Student: The target is a heavy-metal-associated domain-containing protein from Pseudomonadota.

Target sequence: MTDGAENKVTLKVEGMTCGHCVGRVQKALDAAPGVISAKVDLDSGTAEISYGAETDIAKLAEIVTESGYPAQAA

Starting antibody Fv: VH: EVQLVQSGPELKKPGASVKVSCKASGYSSTLPEINWVRQAPGQGLEWMGWINDGRREPTYADDFKGRFVFSLDTSVSTAYLQISSLKAEDTAVYYCERFDKPSNWGQGTLVTVSS VL: DIQVTQSPSSLSASVGDRVTITCITSTDVKDYLNWYQQKPGKVPKLLISGASTLQPGVPSRFSGSGSGTDFTLTISSLQPEDVATYYCLQFYDSRDTFGQGTKVEIK

Modelled complex:
């Protein structure tokens, strides 16, 4: 449940087939402006992201896509 | 049973080139992400980089940018490591590895570079 | 790049001893750290994934702990077949780093 101070999104991330893929996406999100926390999951192919006002869903999806793994809102 | 089978040992002179192969068998259709790891005689493991099914450029560790080239041939489920302008310090065992799910290592390829 | 400092570089212990090997990373790698065992003349083998997950077939005397920057591999009761060099590997980003290894011998 969000308390209105942070936003949440789940991205579907394509092409994550191994732990290096997960690590690459995880680091890109951890370094991204406005990201509070991120949890990248290999088995489901998703990234669960909590974020603030500095970013939005489209920017987050672009960051993951630019790391090499096409991503879009689930 | 998934296996990574590497090409046999190589004896080369300085300045030559070598191409090490790493064939994945037991897979249904696609070559997984392949990592390359170097181990010089009596030394520790050194991560060289990785390559996947050709969707993106290979990633190289800083010390391996230049003379070291990873490639894939998915039609024969084989990864390659090519080393050009060989130097004596390239003498090592070169491993290919499927990183996880499950972790699997090739048997290693000894490359010896000597005059 | 993320630096990994593994200690000790070598140790000698008796059968039955508790052995502890540590890895310190220069930045937070969460739980993106593996432990490998390489017995003399053999290829490396994954023992522990994700800092603490014991791999199938690995004896329960091996355990891993830690997160963030400080990680530990423990052998609760050293056995003769545990003579090997042990490596940690961080894989937080796409650019991995091995520790330099810890050679374990029997006194």
């Amino acid at each position: 449940m969000t308390d209105g101070a942070e936003n949440k999104v789940t991205l579907k991330v394509e092409g994550m087939t191994c732990g290096h893929c997960v690590g690459r996406v995880q680091k890109a999100l951890d370094a991204a402006p406005g990201v509070i926390s991120a949890k990248v999951d290999l088995d489901s192919g998703t990234a669960e992201i909590s974020y603030g006002a500095e970013t939005d869903i489209a920017k987050l999806a672009e960051i993951v896509t630019e790391s090499g793994y096409p991503a879009q809102a689930a | 049973e998934v296996q990574l089978v590497q090409s046999g040992p190589e004896l080369k002179k300085p300045g030559a080139s070598v191409k090490v192969s790493c064939k994945a068998s037991g897979y249904s259709s696609t070559l997984p992400e392949i990592n390359w790891v170097r181990q010089a005689p009596g030394q520790g493991l050194e991560w060289m980089g990785w390559i996947n099914d050709g969707r993106r450029e290979p990633t190289y560790a800083d010390d391996f940018k230049g003379r070291f080239v990873f490639s894939l041939d998915t039609s024969v489920s084989t990864a390659y490591l090519q080393i050009s302008s060989l130097k004596a310090e390239d003498t090592a065992v070169y491993y290919c590895e499927r990183f996880d799910k499950p972790s699997n290592w090739g048997q290693g390829t000894l490359v010896t570079v000597s005059s | 790049d993320i630096q990994v400092t593994q200690s000790p570089s070598s140790l000698s212990a008796s059968v039955g001893d508790r052995v502890t090997i540590t890895c310190i990373t220069s930045t937070d790698v969460k739980d993106y750290l593996n432990w490998y065992q390489q017995k003399p003349g053999k290829v490396p083998k994954l023992l522990i994934s994700g800092a603490s997950t014991l791999q199938p077939g690995v004896p329960s005397r091996f355990s891993g702990s830690g997160s963030g920057t400080d990680f530990t591999l423990t052998i609760s009761s050293l056995q003769p077949e545990d003579v090997a060099t042990y490596y940690c590997l961080q894989f937080y980003d796409s650019r991995d780093t091995f520790g330099q290894g810890t050679k374990v011998e029997i006194k």

Tutor: Every structure and binding outcome here is computed, not measured.

Student: Numbering each chain sequentially, the first mutant has heavy-chain E33D and light-chain Y32F. E33 hydrogen-bonds to target H20, and Y32 rests against target V22, G23 and Q26. What happens?

Tutor: It is predicted to bind more tightly and becomes the current lead. The shorter D33 still bonds to H20 and now contacts target C18, while F32 covers the same patch as before. The tyrosine hydroxyl seems dispensable, though either change could explain the gain.

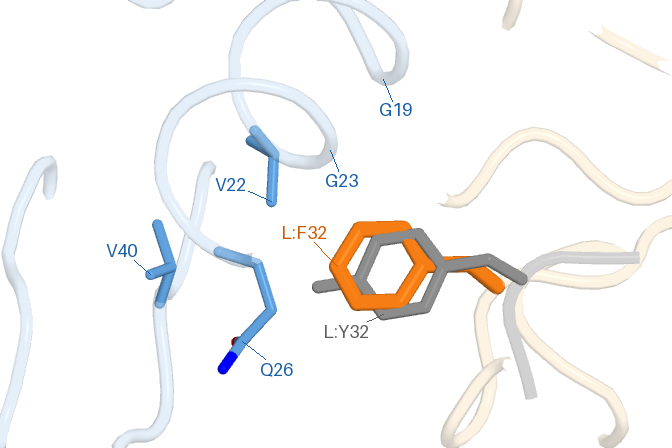
Light-chain Y32F near target V22, G23 and Q26, with the old side chain gray, the new one orange and target residues blue. Only one of the repeated predictions is pictured each time, with dashes for its possible hydrogen bonds; some don't hold up in repeat predictions, and the text doesn't count them.

Student: What about heavy-chain R56A, T59I and F99S? R56 sits near the like-charged target R24, T59 grazes R24, and F99 lies against target G19 and H20.

Tutor: Together they are predicted to be harmful. A56 and S99 hardly reach the target, I59 makes no lasting contact, and heavy-chain D100 loses its bond to the G19 backbone. Lost packing may outweigh any relief of charge repulsion.

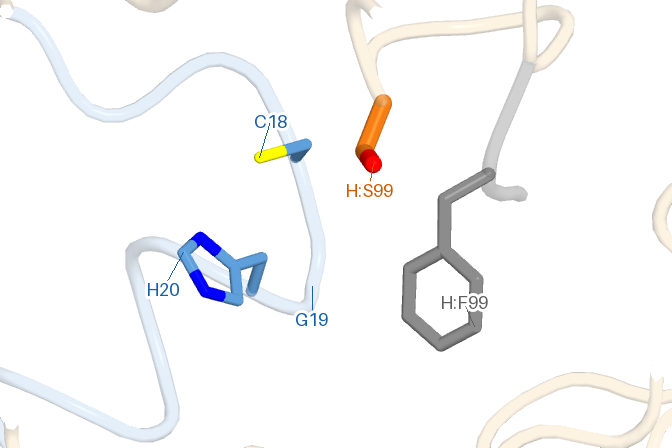
Heavy-chain F99S near target C18, G19 and H20.

Student: And heavy-chain S28N with G54R? Neither original residue has a steady target contact.

Tutor: The mutant is predicted to bind more weakly. N28 still engages nothing, and R54 only brushes target G15 and T17, so the contacts don't explain the decline.

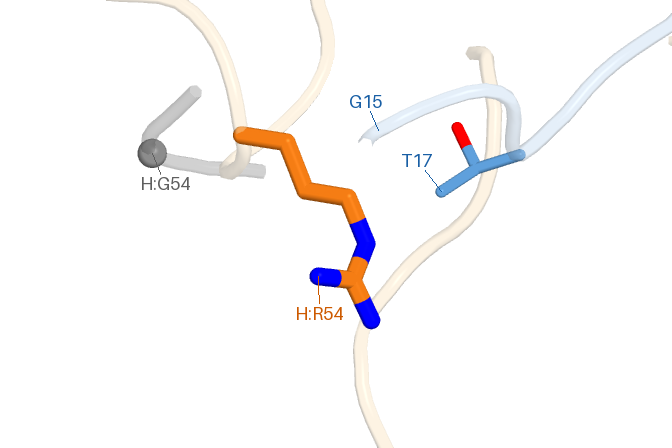
Heavy-chain G54R near target G15 and T17, with the old binder laid onto the new pose.

Student: Suppose heavy-chain G54R comes with F99L instead, replacing the ring against target G19 and H20?

Tutor: Weaker binding is predicted. Yet L99 keeps both contacts, and R54 hydrogen-bonds to target T17 and the G15 backbone. Extra bonds evidently don't guarantee a better design, and the cause is unclear.

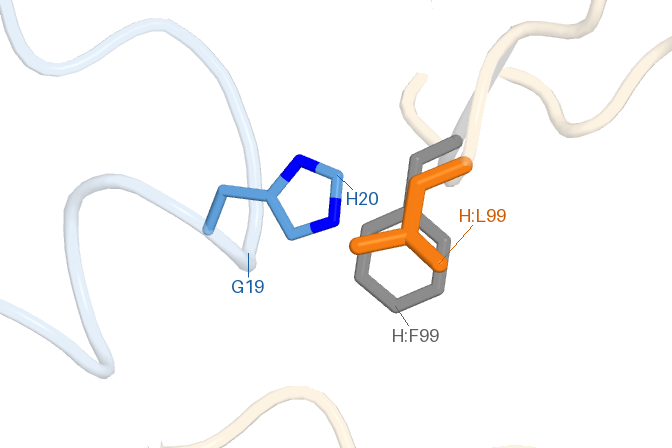
Heavy-chain F99L near target G19 and H20.

Student: How about heavy-chain P32Q with light-chain Y92G? P32 skims target T17, while Y92 leans on target K27 and hydrogen-bonds to target D30.

Tutor: This pair is predicted to be very harmful. No reliable bound arrangement emerges, so there are no new contacts to read. Stripping away the tyrosine's ring and hydroxyl is a plausible cause, but P32Q could contribute.

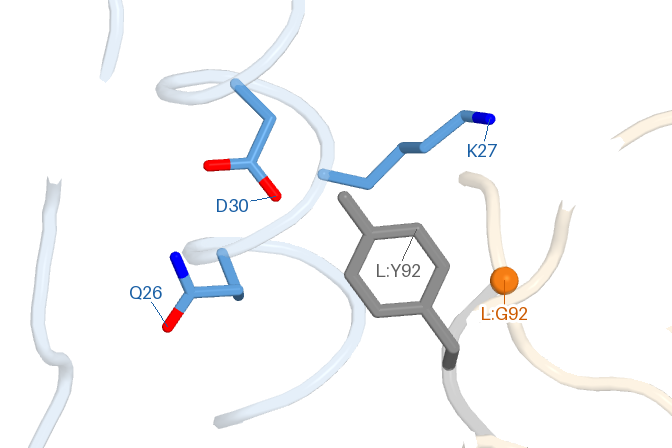
Light-chain Y92G near target Q26, K27 and D30.

Student: Next come heavy-chain D100M and light-chain K30R. D100 bonds to the backbone of target G19, and K30 forms a salt bridge with target D30.

Tutor: They are predicted to be harmless but no help, so the current lead stays. M100 gives up the bond, while R30 keeps the salt bridge and adds contact with target Q26. Heavy-chain D33 also gains a bond to the target's H20 backbone, so losses and gains may cancel.

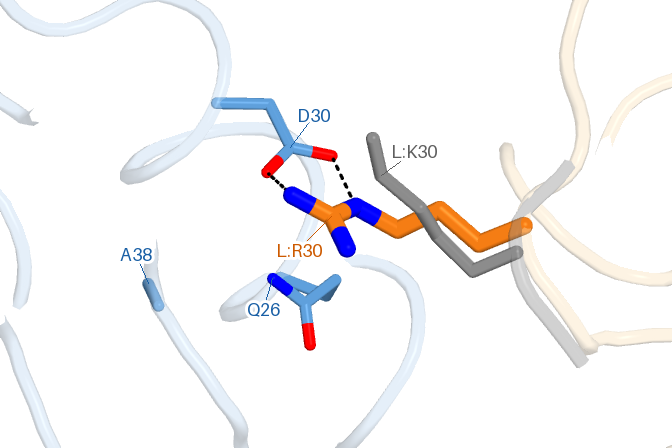
Light-chain K30R near target Q26, D30 and A38.

Student: What does light-chain F91I do alone? F91 sits against target G19.

Tutor: It is predicted to weaken binding. I91 still meets G19, but heavy-chain F99, D100 and K101 lose their contacts with target H20, G19 and L42, respectively. In this setting, the ring may help position the neighboring CDR-H3 loop.

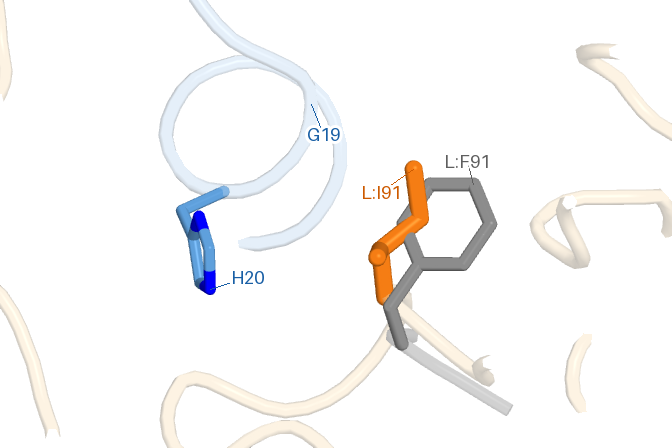
Light-chain F91I near target G19 and H20.

Student: Now heavy-chain F99L joins light-chain F91I and D93G. F99 touches target G19 and H20, F91 touches G19, and D93 touches target K27.

Tutor: This mutant is predicted to bind more tightly and takes over as the current lead. The antibody shifts on the target. L99 and I91 both contact G19 and H20, and L99 and G93 make backbone-to-backbone hydrogen bonds with target G19 and G23, respectively. Heavy-chain D33 gains a salt bridge to target R24 and a bond to target Y69. Smaller side chains may let the loops settle closer to the helix, whose glycines leave its backbone exposed.

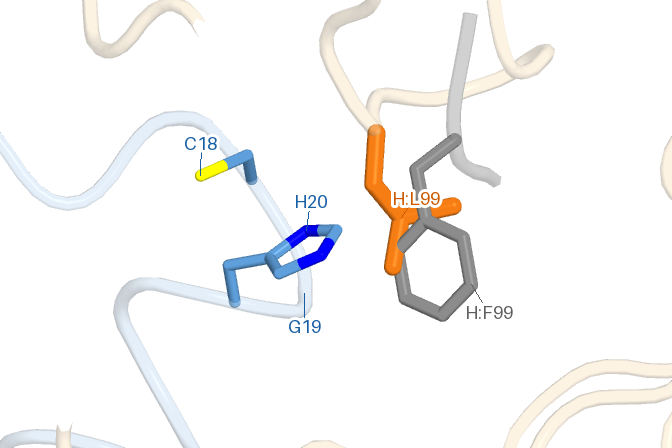
Heavy-chain F99L near target C18, G19 and H20.

Student: What if light-chain Y92R follows? Y92 now lies along target Q26 and K27 and bonds to target D30.

Tutor: Much weaker binding is predicted, with no dependable placement of the antibody. Arginine might have paired with D30, but it would also bring positive charge beside K27. With both glycine and arginine faring badly, the site seems to suit an aromatic ring bearing a hydroxyl.

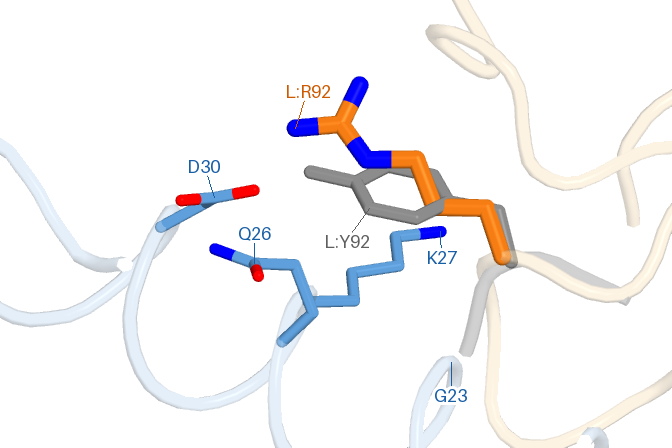
Light-chain Y92R near target Q26, K27 and D30, with the mutant laid onto the earlier design's pose.

Student: And heavy-chain P32L, in CDR-H1? The proline has no lasting target contact.

Tutor: That change is predicted to be helpful and is carried into the current lead. L32 has no steady contact either, but heavy-chain L31 now reaches target G15, while heavy-chain R55 leaves target P70. The benefit is probably indirect, since removing proline frees the loop's backbone.

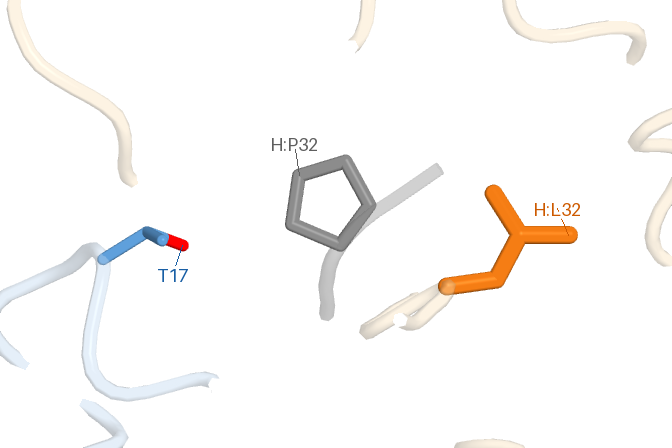
Heavy-chain P32L near target T17.

Student: How do heavy-chain D100K and light-chain L89M fare? D100 just grazes target T17 and C18, and L89 grazes target H20.

Tutor: The mutant is predicted to bind more weakly. Both replacements make the same faint contacts, which leaves the result unexplained.

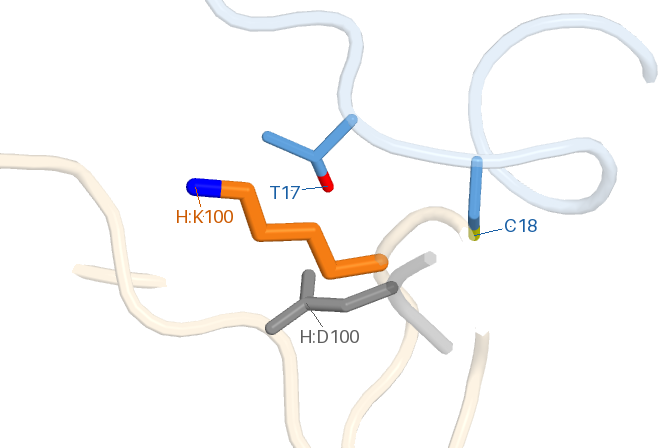
Heavy-chain D100K near target T17 and C18.

Student: Heavy-chain K101E reverses a charge. K101 has no steady target contact in the current lead. Does it matter?

Tutor: Predicted binding is about the same, so the change isn't kept. E101 contacts target C18, and heavy-chain L32 and L99 engage target T17, but heavy-chain L31 leaves target G15. The charge here seems to count for little.

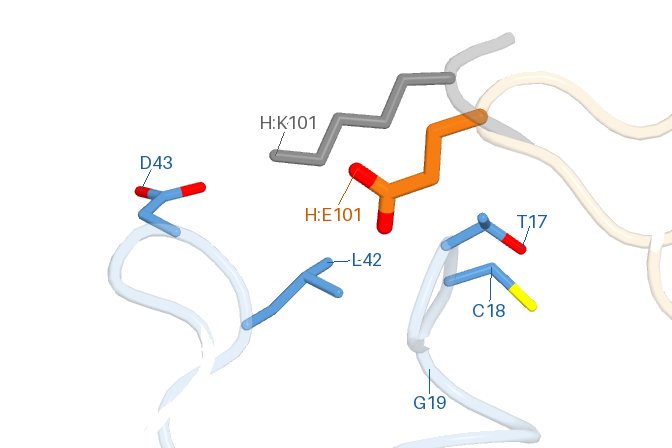
Heavy-chain K101E near target C18, L42 and D43.

Student: What about heavy-chain N52D and L99M? N52 bonds to the backbone of target G68, and L99 nestles against target C18 and H20.

Tutor: They are predicted to be very harmful. D52 disengages and the antibody shifts, although M99 touches H20 and bonds to the target's G19 backbone. Heavy-chain D33 trades target R24 and Y69 for H20. Aspartate lacks asparagine's hydrogen-bond donor, which could explain the lost G68 bond, but neither change is isolated.

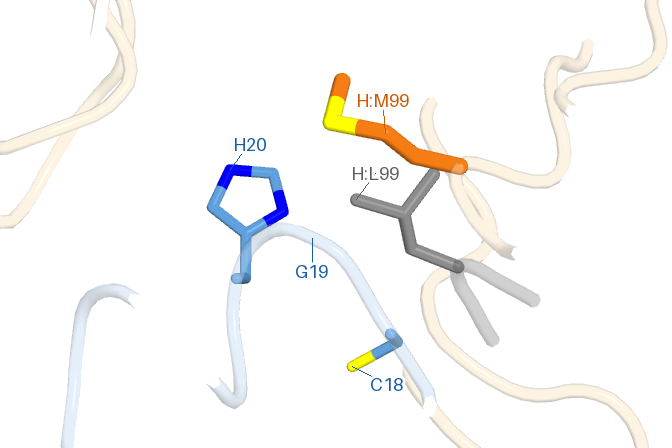
Heavy-chain L99M near target C18, G19 and H20.

Student: Then take heavy-chain R56G with light-chain D96S. R56 rests on target S67, and D96 hydrogen-bonds to target H20.

Tutor: This one is predicted to bind far more weakly. G56 loses hold of the target, and S96 scarcely reaches H20. Either lost contact could matter, and glycine may also loosen CDR-H2.

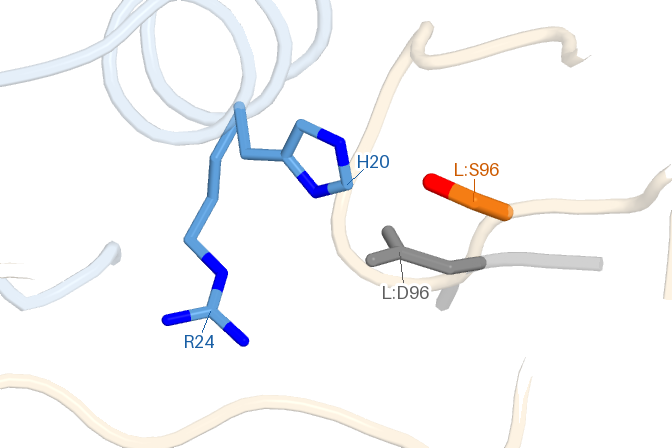
Light-chain D96S near target H20 and R24.

Student: And heavy-chain R56H with K101G? R56 has that contact with target S67, while K101 has nothing steady.

Tutor: A large drop in binding is predicted. H56 makes no lasting contact, and although G101 bonds to target T17 through its backbone, heavy-chain D33 loses its salt bridge to target R24. All three mutants replacing R56 fare worse, suggesting that it supports the interface, but each has other changes too.

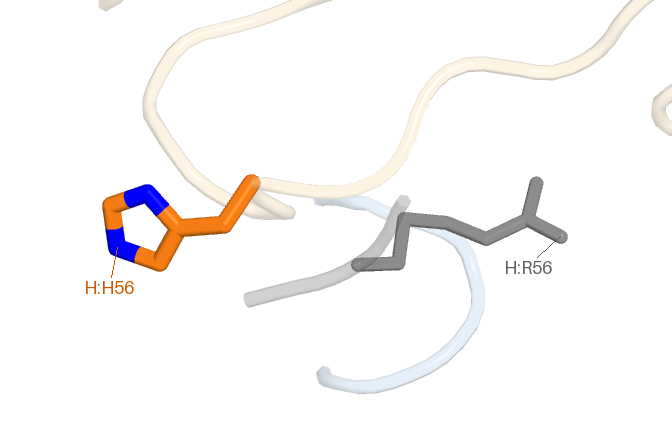
Heavy-chain R56H, with the old binder laid onto the new pose and no target residue close enough to draw.

Student: Light-chain G93D restores the starting residue. G93 bonds backbone to backbone with target G23. What is the effect?

Tutor: It is predicted to be very harmful. D93 only brushes target R24 and K27, despite their opposite charge, and the backbone bond disappears. Light-chain K30 also loses target D30, and light-chain Y92 loses target Q26. This single change shows the value of glycine in this design, probably because it permits a close approach to the helix.

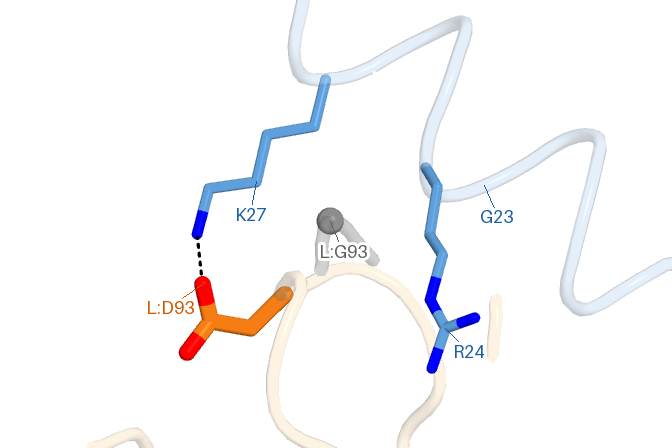
Light-chain G93D near target G23, R24 and K27.

Student: What about heavy-chain L31I? L31 lies against target G15.

Tutor: It is predicted to be harmless, with no clear gain, and the current lead stands. I31 keeps G15 and adds target P70, so either hydrophobic shape seems to fit.

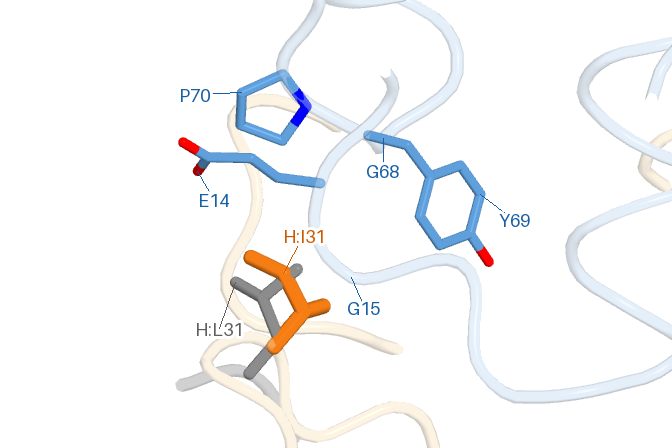
Heavy-chain L31I near target G15 and P70.

Student: And heavy-chain G54R with light-chain S94Q? G54 now skims target G68, and S94 skims target R24.

Tutor: The mutant is predicted to bind more tightly and becomes the current lead. R54 bonds to the G68 backbone and lies against target P70, while Q94 bonds to the backbone of target S67. Heavy-chain R55 gains a bond to the target's E66 backbone, though light-chain D96 loses its bond to target H20. Long hydrogen-bond donors likely suit the exposed backbone where this helix ends. R54 faced target G15 and T17 in the earlier, weaker mutants, so the shifted pose may matter, but S94Q could equally deserve the credit.

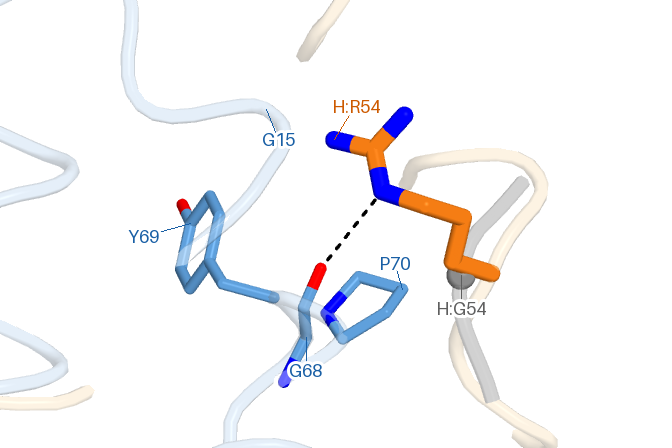
Heavy-chain G54R near target G68, Y69 and P70.

Student: Which design is best overall?

Tutor: That last one, which is predicted to bind far more tightly than the start, with a confidently modelled interface. It carries heavy-chain P32L, E33D, G54R and F99L, and light-chain Y32F, F91I, D93G and S94Q.

Final design: VH: EVQLVQSGPELKKPGASVKVSCKASGYSSTLLDINWVRQAPGQGLEWMGWINDRRREPTYADDFKGRFVFSLDTSVSTAYLQISSLKAEDTAVYYCERLDKPSNWGQGTLVTVSS VL: DIQVTQSPSSLSASVGDRVTITCITSTDVKDFLNWYQQKPGKVPKLLISGASTLQPGVPSRFSGSGSGTDFTLTISSLQPEDVATYYCLQIYGQRDTFGQGTKVEIK

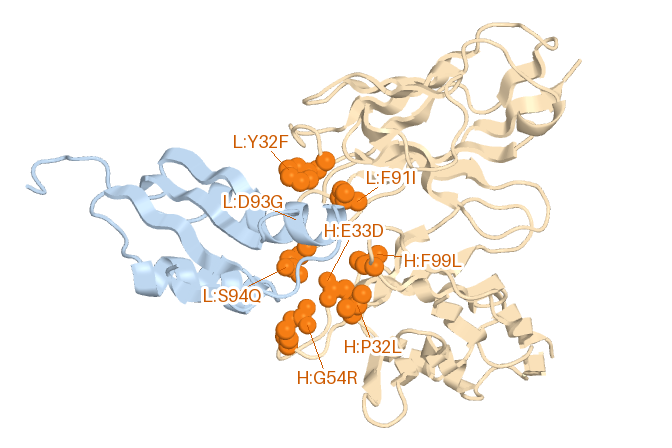
The whole final complex, with the target pale blue, the binder pale orange and side chains that differ from the start as orange spheres.

Student: So what does this target want from a binder?

Tutor: The predictions favor a close fit along the target helix from G19 to D30. That means compact hydrophobic residues, heavy-chain L99 and light-chain I91, against target H20, adopted together with light-chain G93, whose backbone meets target G23. Light-chain F32 covers target V22, G23 and Q26. Light-chain Y92 supplies a ring for target Q26 and K27 and a hydroxyl for target D30, which also pairs with a positive residue at light-chain position 30.

Beside that helix, they favor a short acid, heavy-chain D33, for target R24 and Y69, with heavy-chain W50 lying against both. The target backbone from E66 to G68 takes hydrogen-bond donors: heavy-chain N52, R54 and R55, and light-chain Q94. At the edge, leucine is preferred to proline at heavy-chain position 32.

The clearest things to avoid are replacing light-chain Y92, restoring aspartate at light-chain position 93, and making light-chain F91I alone. Replacing heavy-chain N52 or R56 also looks risky, though that evidence comes only from combined changes. Above all, the predictions favor loops that fit together, since added contacts or opposite charges alone do not reliably help.